# Designing a minibinder for a HEAT repeat protein

The target is a HEAT repeat domain-containing protein from Pseudomonadota.

Target sequence: MINSAEEFMRLRSSQIKLEYDRSALEEVPIEVWYELVNDHPDYRQWVIHNKIVPLEILEYLYKIYSSLKLHIARKRKLSVELFERLSDDPDRYVRSIIAINRKTPLPLLERLMRDKVKDVAKSARRSHAERTKPAAPANNA

Starting binder sequence: MESAEELDSRLFIAYDELAIDGGSKEELKELFEEFREIFKKNGYSIKNLDQVIRMLWEDYEDDDFF

Structure prediction before any mutation:
Amino acid sequence: MINSAEEFMRLRSSQIKLEYDRSALEEVPIEVWYELVNDHPDYRQWVIHNKIVPLEILEYLYKIYSSLKLHIARKRKLSVELFERLSDDPDRYVRSIIAINRKTPLPLLERLMRDKVKDVAKSARRSHAERTKPAAPANNA
Amino acid sequence: MESAEELDSRLFIAYDELAIDGGSKEELKELFEEFREIFKKNGYSIKNLDQVIRMLWEDYEDDDFF
Repeated sequence: MINSAEEFMRLRSSQIKLEYDRSALEEVPIEVWYELVNDHPDYRQWVIHNKIVPLEILEYLYKIYSSLKLHIARKRKLSVELFERLSDDPDRYVRSIIAINRKTPLPLLERLMRDKVKDVAKSARRSHAERTKPAAPANNA
Repeated sequence: MESAEELDSRLFIAYDELAIDGGSKEELKELFEEFREIFKKNGYSIKNLDQVIRMLWEDYEDDDFF
């Protein structure tokens, strides 16, 4: 467990893989997460990058920092509610990233196939075809 | 493609689409160098771009991402 914002930042900024991996994989107390996102803007993307960051922190960042929506939209472990909000985002790039996200619920992806922005609809159709095709032969054969 | 934010969006999309296609490490290196050159040609700082690229390399190494 990482128990301070200073410890998180040192680990994340390390050139040693074992150390920066800890910042992506370990638990952080909720009050430390809030300190990081409020007081250390250069580390907000790395808070999002942590594999076990609470949804509460993602929701907080989603509401306050519009530039971080692109990073949030790439997360696999989003709530259905976040997937719905991001799939309906006015920014076509956010909707494209949700269309590409492999964990986007299929009903939302199918709606994005009919998006009025052609690039979003194309990304959604490509992703839909990939996710719904029969099991493919192994690529390393 | 005018703004740095638009270029970041294009990079995320290009990376994620390449990952769906089973893109190789070599293809990723080429993609990242293309975007570095675009940022340099537009006079944009590469500091934030390099942080994004570092993150994408870490995602590539993580089997759970794909």

All structures and effects described here are computed predictions, and none has been confirmed by experiment.

## 1. What does Glu58Lys do in the binder's third helix?

It is predicted to weaken binding greatly, so the starting design remains the incumbent, the best so far. Glu58 forms a salt bridge with target Arg12 and rests against target Tyr20 and His49. With lysine, the binder cannot be placed reliably, plausibly because a positive charge now faces the arginine.

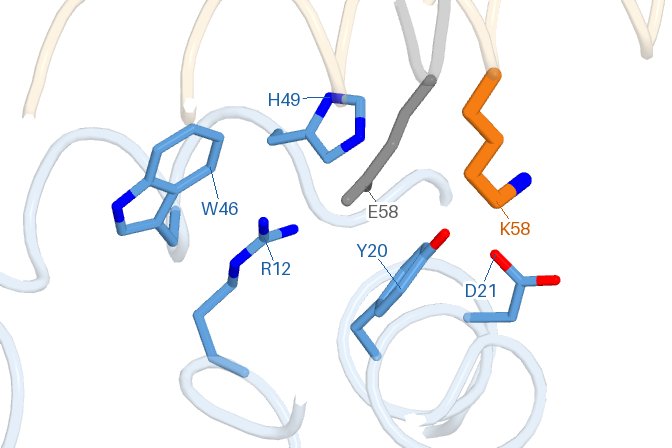
Glu58Lys, with the old side chain in gray, the new one in orange, and target Arg12, Tyr20 and His49 among the residues in blue. In every panel, a dashed line is a polar contact in that particular model; the description keeps to bonds found in a majority of the models.

## 2. How does Glu61Lys fare, further along that helix?

The design comes out behind in the prediction. Glu61 only grazes target Lys17, and lysine finds no lasting partner. Contacts shift elsewhere, with binder Gln51 and Arg54 losing backbone hydrogen bonds, but no single change clearly explains the loss.

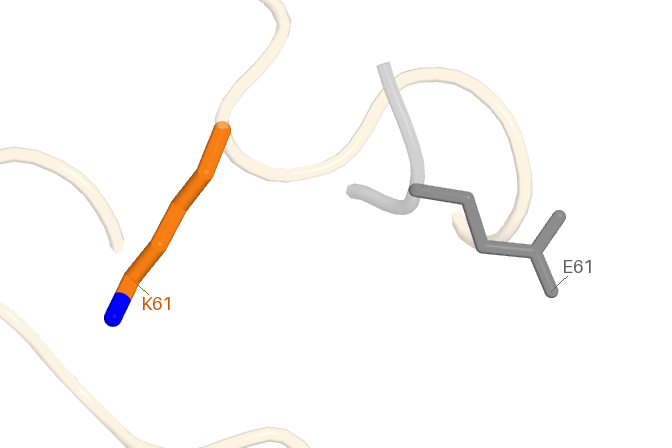
Glu61Lys, with the old binder laid onto the new pose.

## 3. What happens with Phe12Met and Glu17Trp in the first helix?

The pair brings a large predicted gain, and both swaps carry forward in the new incumbent. Met12 keeps phenylalanine's contacts with target Leu70, His71 and Arg74, though not Ile97. Trp17 gives up glutamate's hydrogen bond to target Ser123 and salt bridge with Arg126, and instead lies across target Ile100, Ser123, Arg126 and Ser127. Covering this patch may be worth more than the polar bonds, although this design cannot separate the two swaps.

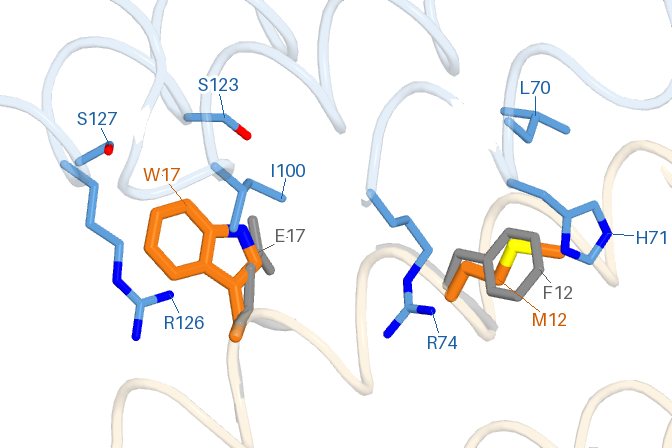
Phe12Met and Glu17Trp with target Leu70, His71, Arg74, Ile100, Ser123, Arg126 and Ser127.

## 4. What is the effect of Asp64Asn in the binder's tail loop?

Predicted binding is about unchanged, and the incumbent stays. The neutral amide loses aspartate's salt bridge with target Arg76 and makes no stable replacement, suggesting that this loop contact contributes little.

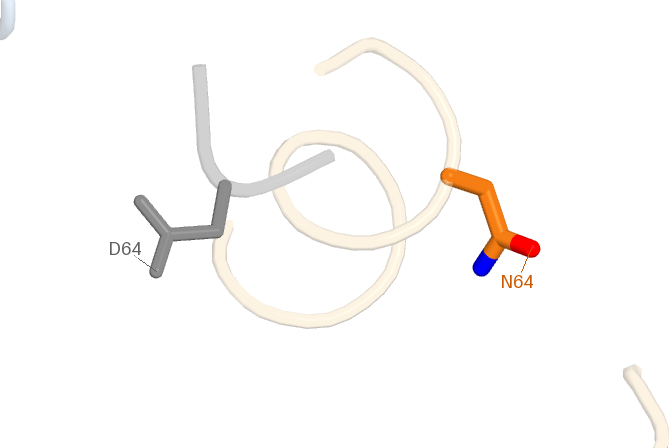
Asp64Asn, with the old binder overlaid on the new pose.

## 5. Where does Trp17Gln leave the design?

It is expected to be a much weaker binder. Glutamine still meets target Ile100 and hydrogen-bonds to Arg126, but leaves Ser123 and Ser127 uncovered. A hydrogen bond apparently cannot replace the broad surface of tryptophan's rings.

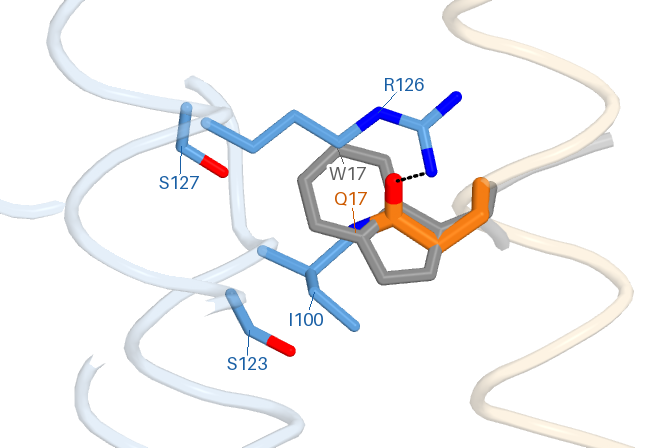
Trp17Gln beside target Ile100, Ser123, Arg126 and Ser127.

## 6. What do Trp17Phe and Asp64Glu do together?

They produce a large predicted loss. The smaller ring reaches target Ile100, Ser123 and Arg126 but misses Ser127. Glu64 loses the bridge to target Arg76, and binder Gln51 loses its hydrogen bonds. Since Asp64Asn was tolerated, the ring swap is the likelier cause, though it is not isolated here.

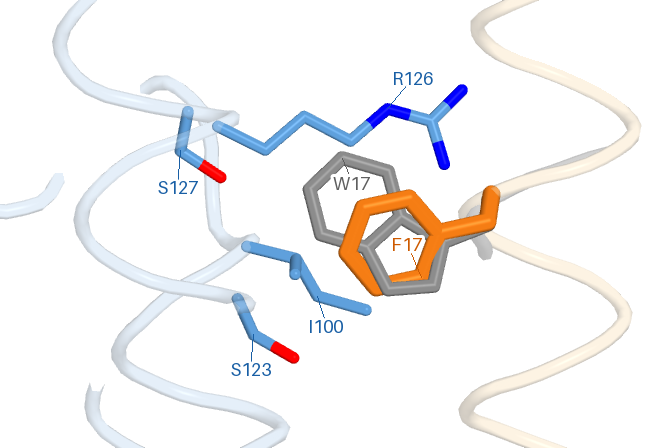
Trp17Phe with target Ile100, Ser123, Arg126 and Ser127.

## 7. How does Gln51Asn in the third helix compare?

It comes out about level in the prediction and is not kept. The shorter amide retains the backbone hydrogen bond with target Gln45 but loses touch with Trp46. Binder Arg54 gains a hydrogen bond to the backbone of target Arg12, so the lost contact may be either minor or compensated.

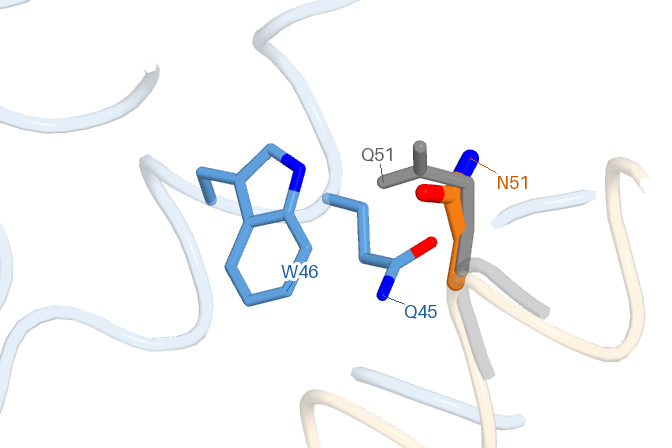
Gln51Asn beside target Gln45 and Trp46.

## 8. What follows from Asp59Arg and Asp62Gln?

These swaps, in the third helix and the loop after it, are predicted to weaken binding sharply. Asp59 pairs with target Arg74, whereas arginine brings a like charge close to both Arg74 and Arg76. Gln62 trades a salt bridge with target Lys51 for neutral contacts with Lys51 and Asp21. This positively charged region probably prefers acidic partners, but each swap's share is unknown.

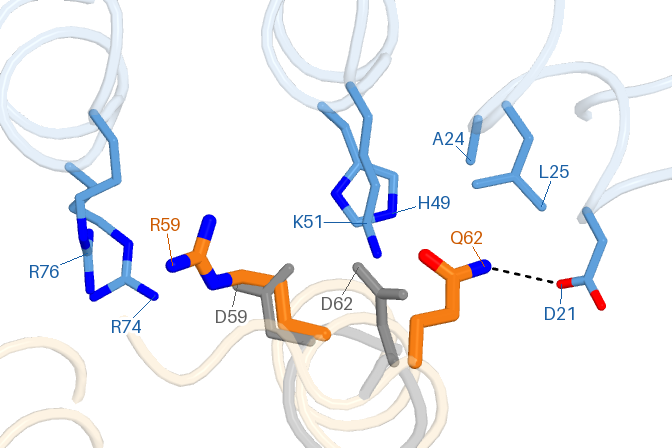
Asp59Arg and Asp62Gln with target Asp21, Lys51, Arg74 and Arg76.

## 9. What does Trp17Ile change?

The design falls far behind the incumbent in the prediction. Isoleucine touches only target Ile100, abandoning Ser123, Arg126 and Ser127. Being hydrophobic seems insufficient here without the reach to span the patch.

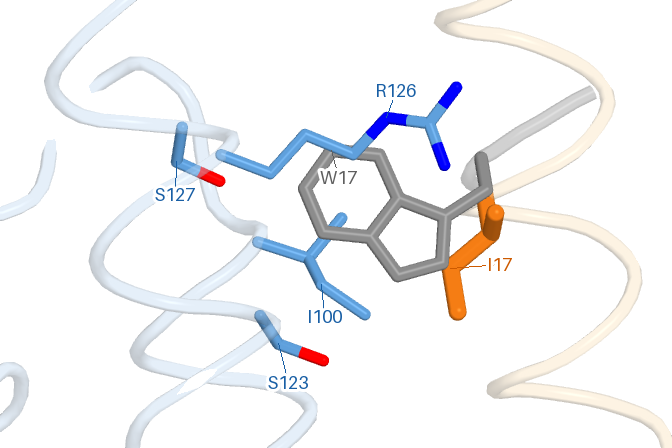
Trp17Ile near target Ile100, Ser123, Arg126 and Ser127.

## 10. How does Asp16Ala combine with Trp17Gln?

The result is a predicted loss. In the first helix, Ala16 exchanges a salt bridge with target Arg74 for contact with target Ile100, which Gln17 now only brushes. The loss is milder than with Trp17Gln alone, so the Asp16 bridge may be dispensable. New nonpolar contacts, including binder Met12 with target Ile97 and binder Ile20 with target Ile100, may soften the effect.

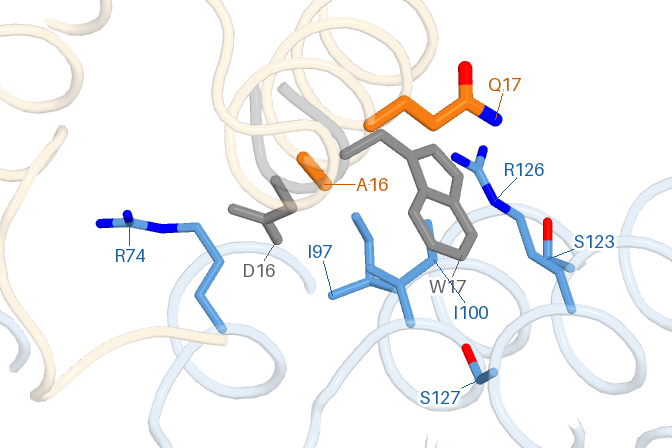
Asp16Ala and Trp17Gln with target Arg74, Ile97, Ile100 and Arg126.

## 11. What comes of Glu6Met with Glu58Ala?

This design is expected to be a far weaker binder. In the first helix, Met6 leans on target Tyr93 just as glutamate does. Ala58, however, loses the salt bridge with target Arg12, the hydrogen bond to His49 and the contact with Tyr20. That points toward position 58, without ruling out a cost from methionine.

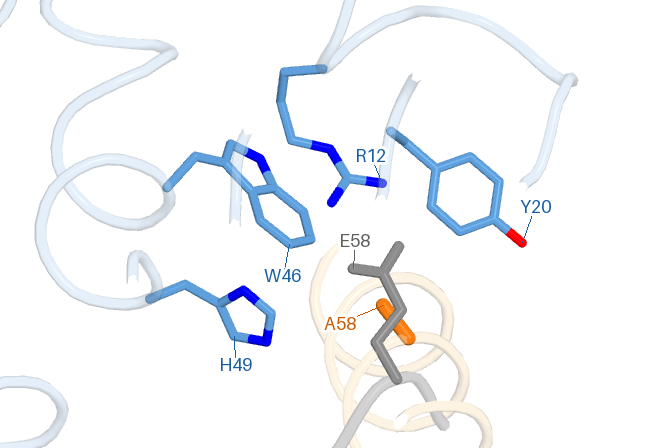
Glu58Ala with target Arg12, Tyr20, Trp46 and His49.

## 12. How does Ser9Leu in the first helix fare?

A large predicted loss follows. Both side chains touch target Leu70 and Tyr93, but with leucine, binder Glu6 loses target Tyr93 and binder Met55 loses target Gln45. The extra bulk may push the binder away from a closely fitting surface.

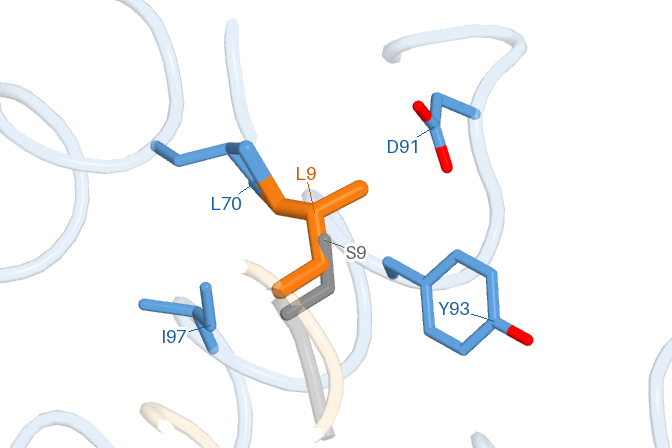
Ser9Leu beside target Leu70, Asp91, Tyr93 and Ile97.

## 13. What do Leu56Phe and Glu58Tyr do in the third helix?

Together they are predicted to weaken binding greatly. Leu56 only skims target Arg74, while Glu58 supplies the charge that pairs with target Arg12. Removing that charge is a plausible cause, but the new complex is too uncertain for its contacts to be read.

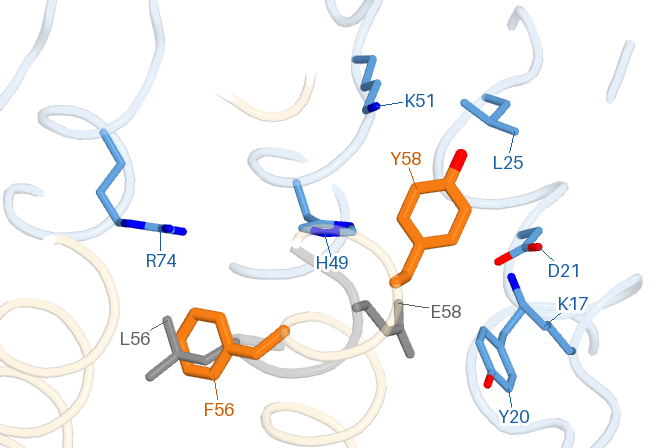
Leu56Phe and Glu58Tyr with target Tyr20, His49, Lys51 and Arg74.

## 14. What happens with Glu58Gln and Asp59Leu?

The design comes out far behind in the prediction. Gln58 still meets target Arg12, Tyr20 and His49, but its salt bridge becomes a hydrogen bond. Leu59 settles against target His49 and forfeits the bridge to Arg74. With both acids gone, the result suggests that contact alone cannot stand in for charge on this stretch.

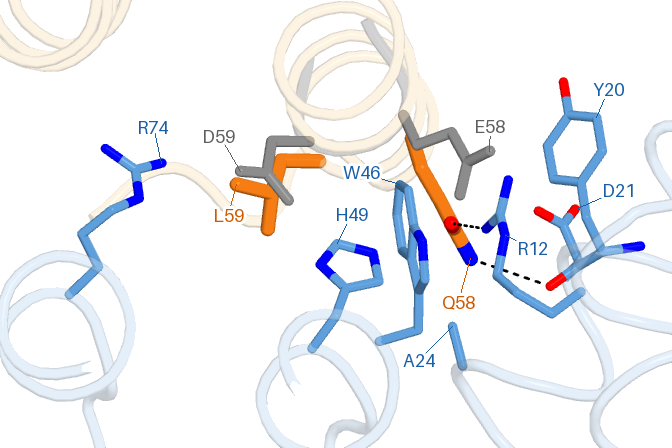
Glu58Gln and Asp59Leu with target Arg12, Tyr20, His49 and Arg74.

## 15. Where does Ser9Ala leave the design?

The swap is predicted to strengthen binding and joins Met12 and Trp17 in the new incumbent. Alanine keeps serine's contacts with target Leu70 and Tyr93. Nearby, binder Met12 gains target Ile97, while binder Ile13 loses target Tyr93. Given the leucine result, this spot appears tight and nonpolar, so shedding a hydroxyl without adding bulk may suit it.

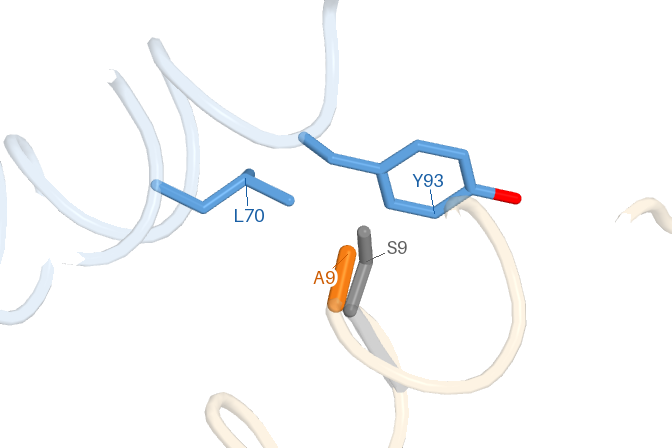
Ser9Ala beside target Leu70 and Tyr93.

## 16. What is the effect of Ile20Ala with Met55Ala?

The design is expected to be a weaker binder. Position 20, in the first helix, hardly reaches the target with either side chain. In the third helix, Met55 spans target Gln45, Trp46 and His71, while alanine reaches only Trp46. That lost packing is the likelier explanation, though neither swap is tested alone.

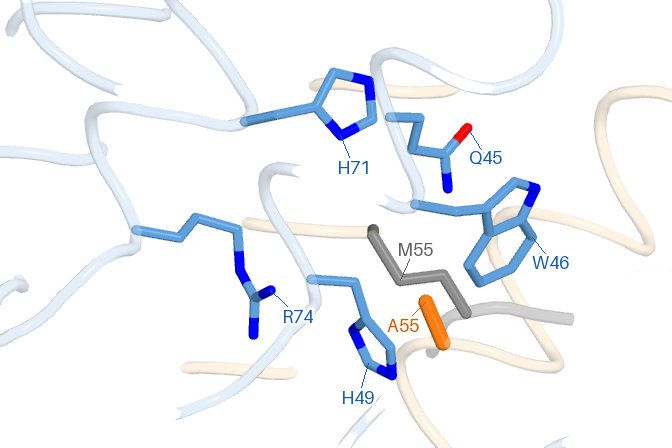
Met55Ala with target Gln45, Trp46, His49 and His71.

## 17. How do Ala9Met and Asp16Gln compare with the incumbent?

They give a large predicted loss. Met9 still touches target Leu70 and Tyr93, but binder Met12 slips off target Ile97. Gln16 trades the bridge to target Arg74 for contact with Ile100. Crowding at position 9 would agree with Ser9Leu, although the swap at 16 may contribute.

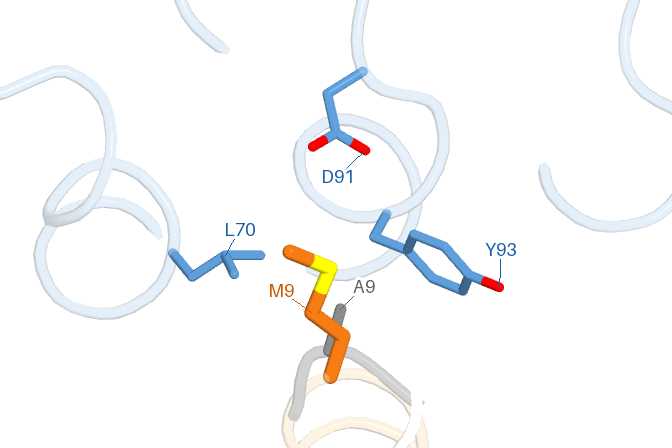
Ala9Met near target Leu70, Asp91 and Tyr93.

## 18. What follows from Ile13Phe and Ile20Phe in the first helix?

The pair is predicted to weaken binding substantially. Like isoleucine, Phe13 sits against target Ser96, Ile97 and Ile100, and Phe20 newly reaches target Glu130. However, binder Met12 loses target Ile97, binder Trp17 loses target Ser127, and binder Gln51 loses its backbone bond with target Gln45. One or both rings may disturb how the helix sits.

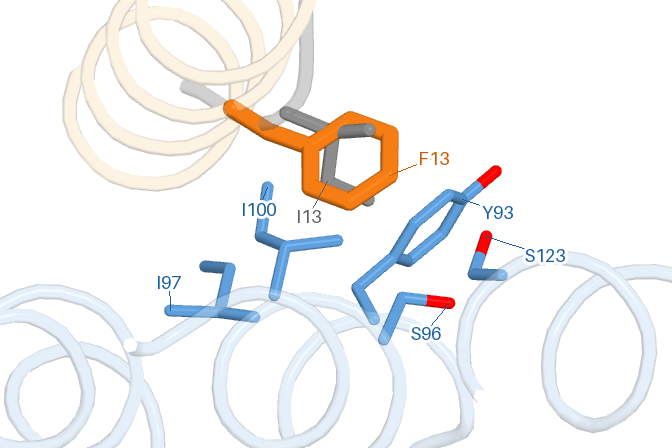
Ile13Phe with target Tyr93, Ser96, Ile97 and Ile100.

## What does this target want from a binder?

The best overall is design 15, which carries Ser9Ala, Phe12Met and Glu17Trp and comes out far ahead of the start in the prediction, with a confidently modelled interface.

Final binder sequence: MESAEELDARLMIAYDWLAIDGGSKEELKELFEEFREIFKKNGYSIKNLDQVIRMLWEDYEDDDFF

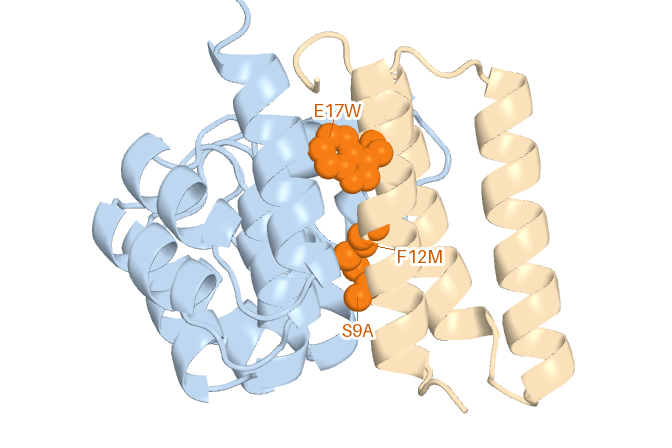
The final complex, with the target in pale blue, the binder in pale orange and the side chains that differ from the start as orange spheres.

On the binder's first helix, the predictions favor side chains sized to their spots. Position 17 does best with tryptophan across target Ile100, Ser123, Arg126 and Ser127. Position 9 does best with a small alanine against target Leu70 and Tyr93. Between them, binder Met12 and Ile13 cover the surface around target Ile97, though methionine's own benefit is never isolated.

On the third helix, the predictions favor acids facing the target's arginines: binder Glu58 opposite Arg12 and, on evidence from paired swaps only, binder Asp59 opposite Arg74. A long nonpolar side chain at binder position 55 also appears useful beside target Trp46 and His71. Binder positions 51 and 64 each tolerate asparagine.

The changes to avoid, according to the predictions, are shrinking Trp17, adding bulk at position 9, placing phenylalanines at 13 and 20 together, and removing or reversing the negative charges at 58 and 59.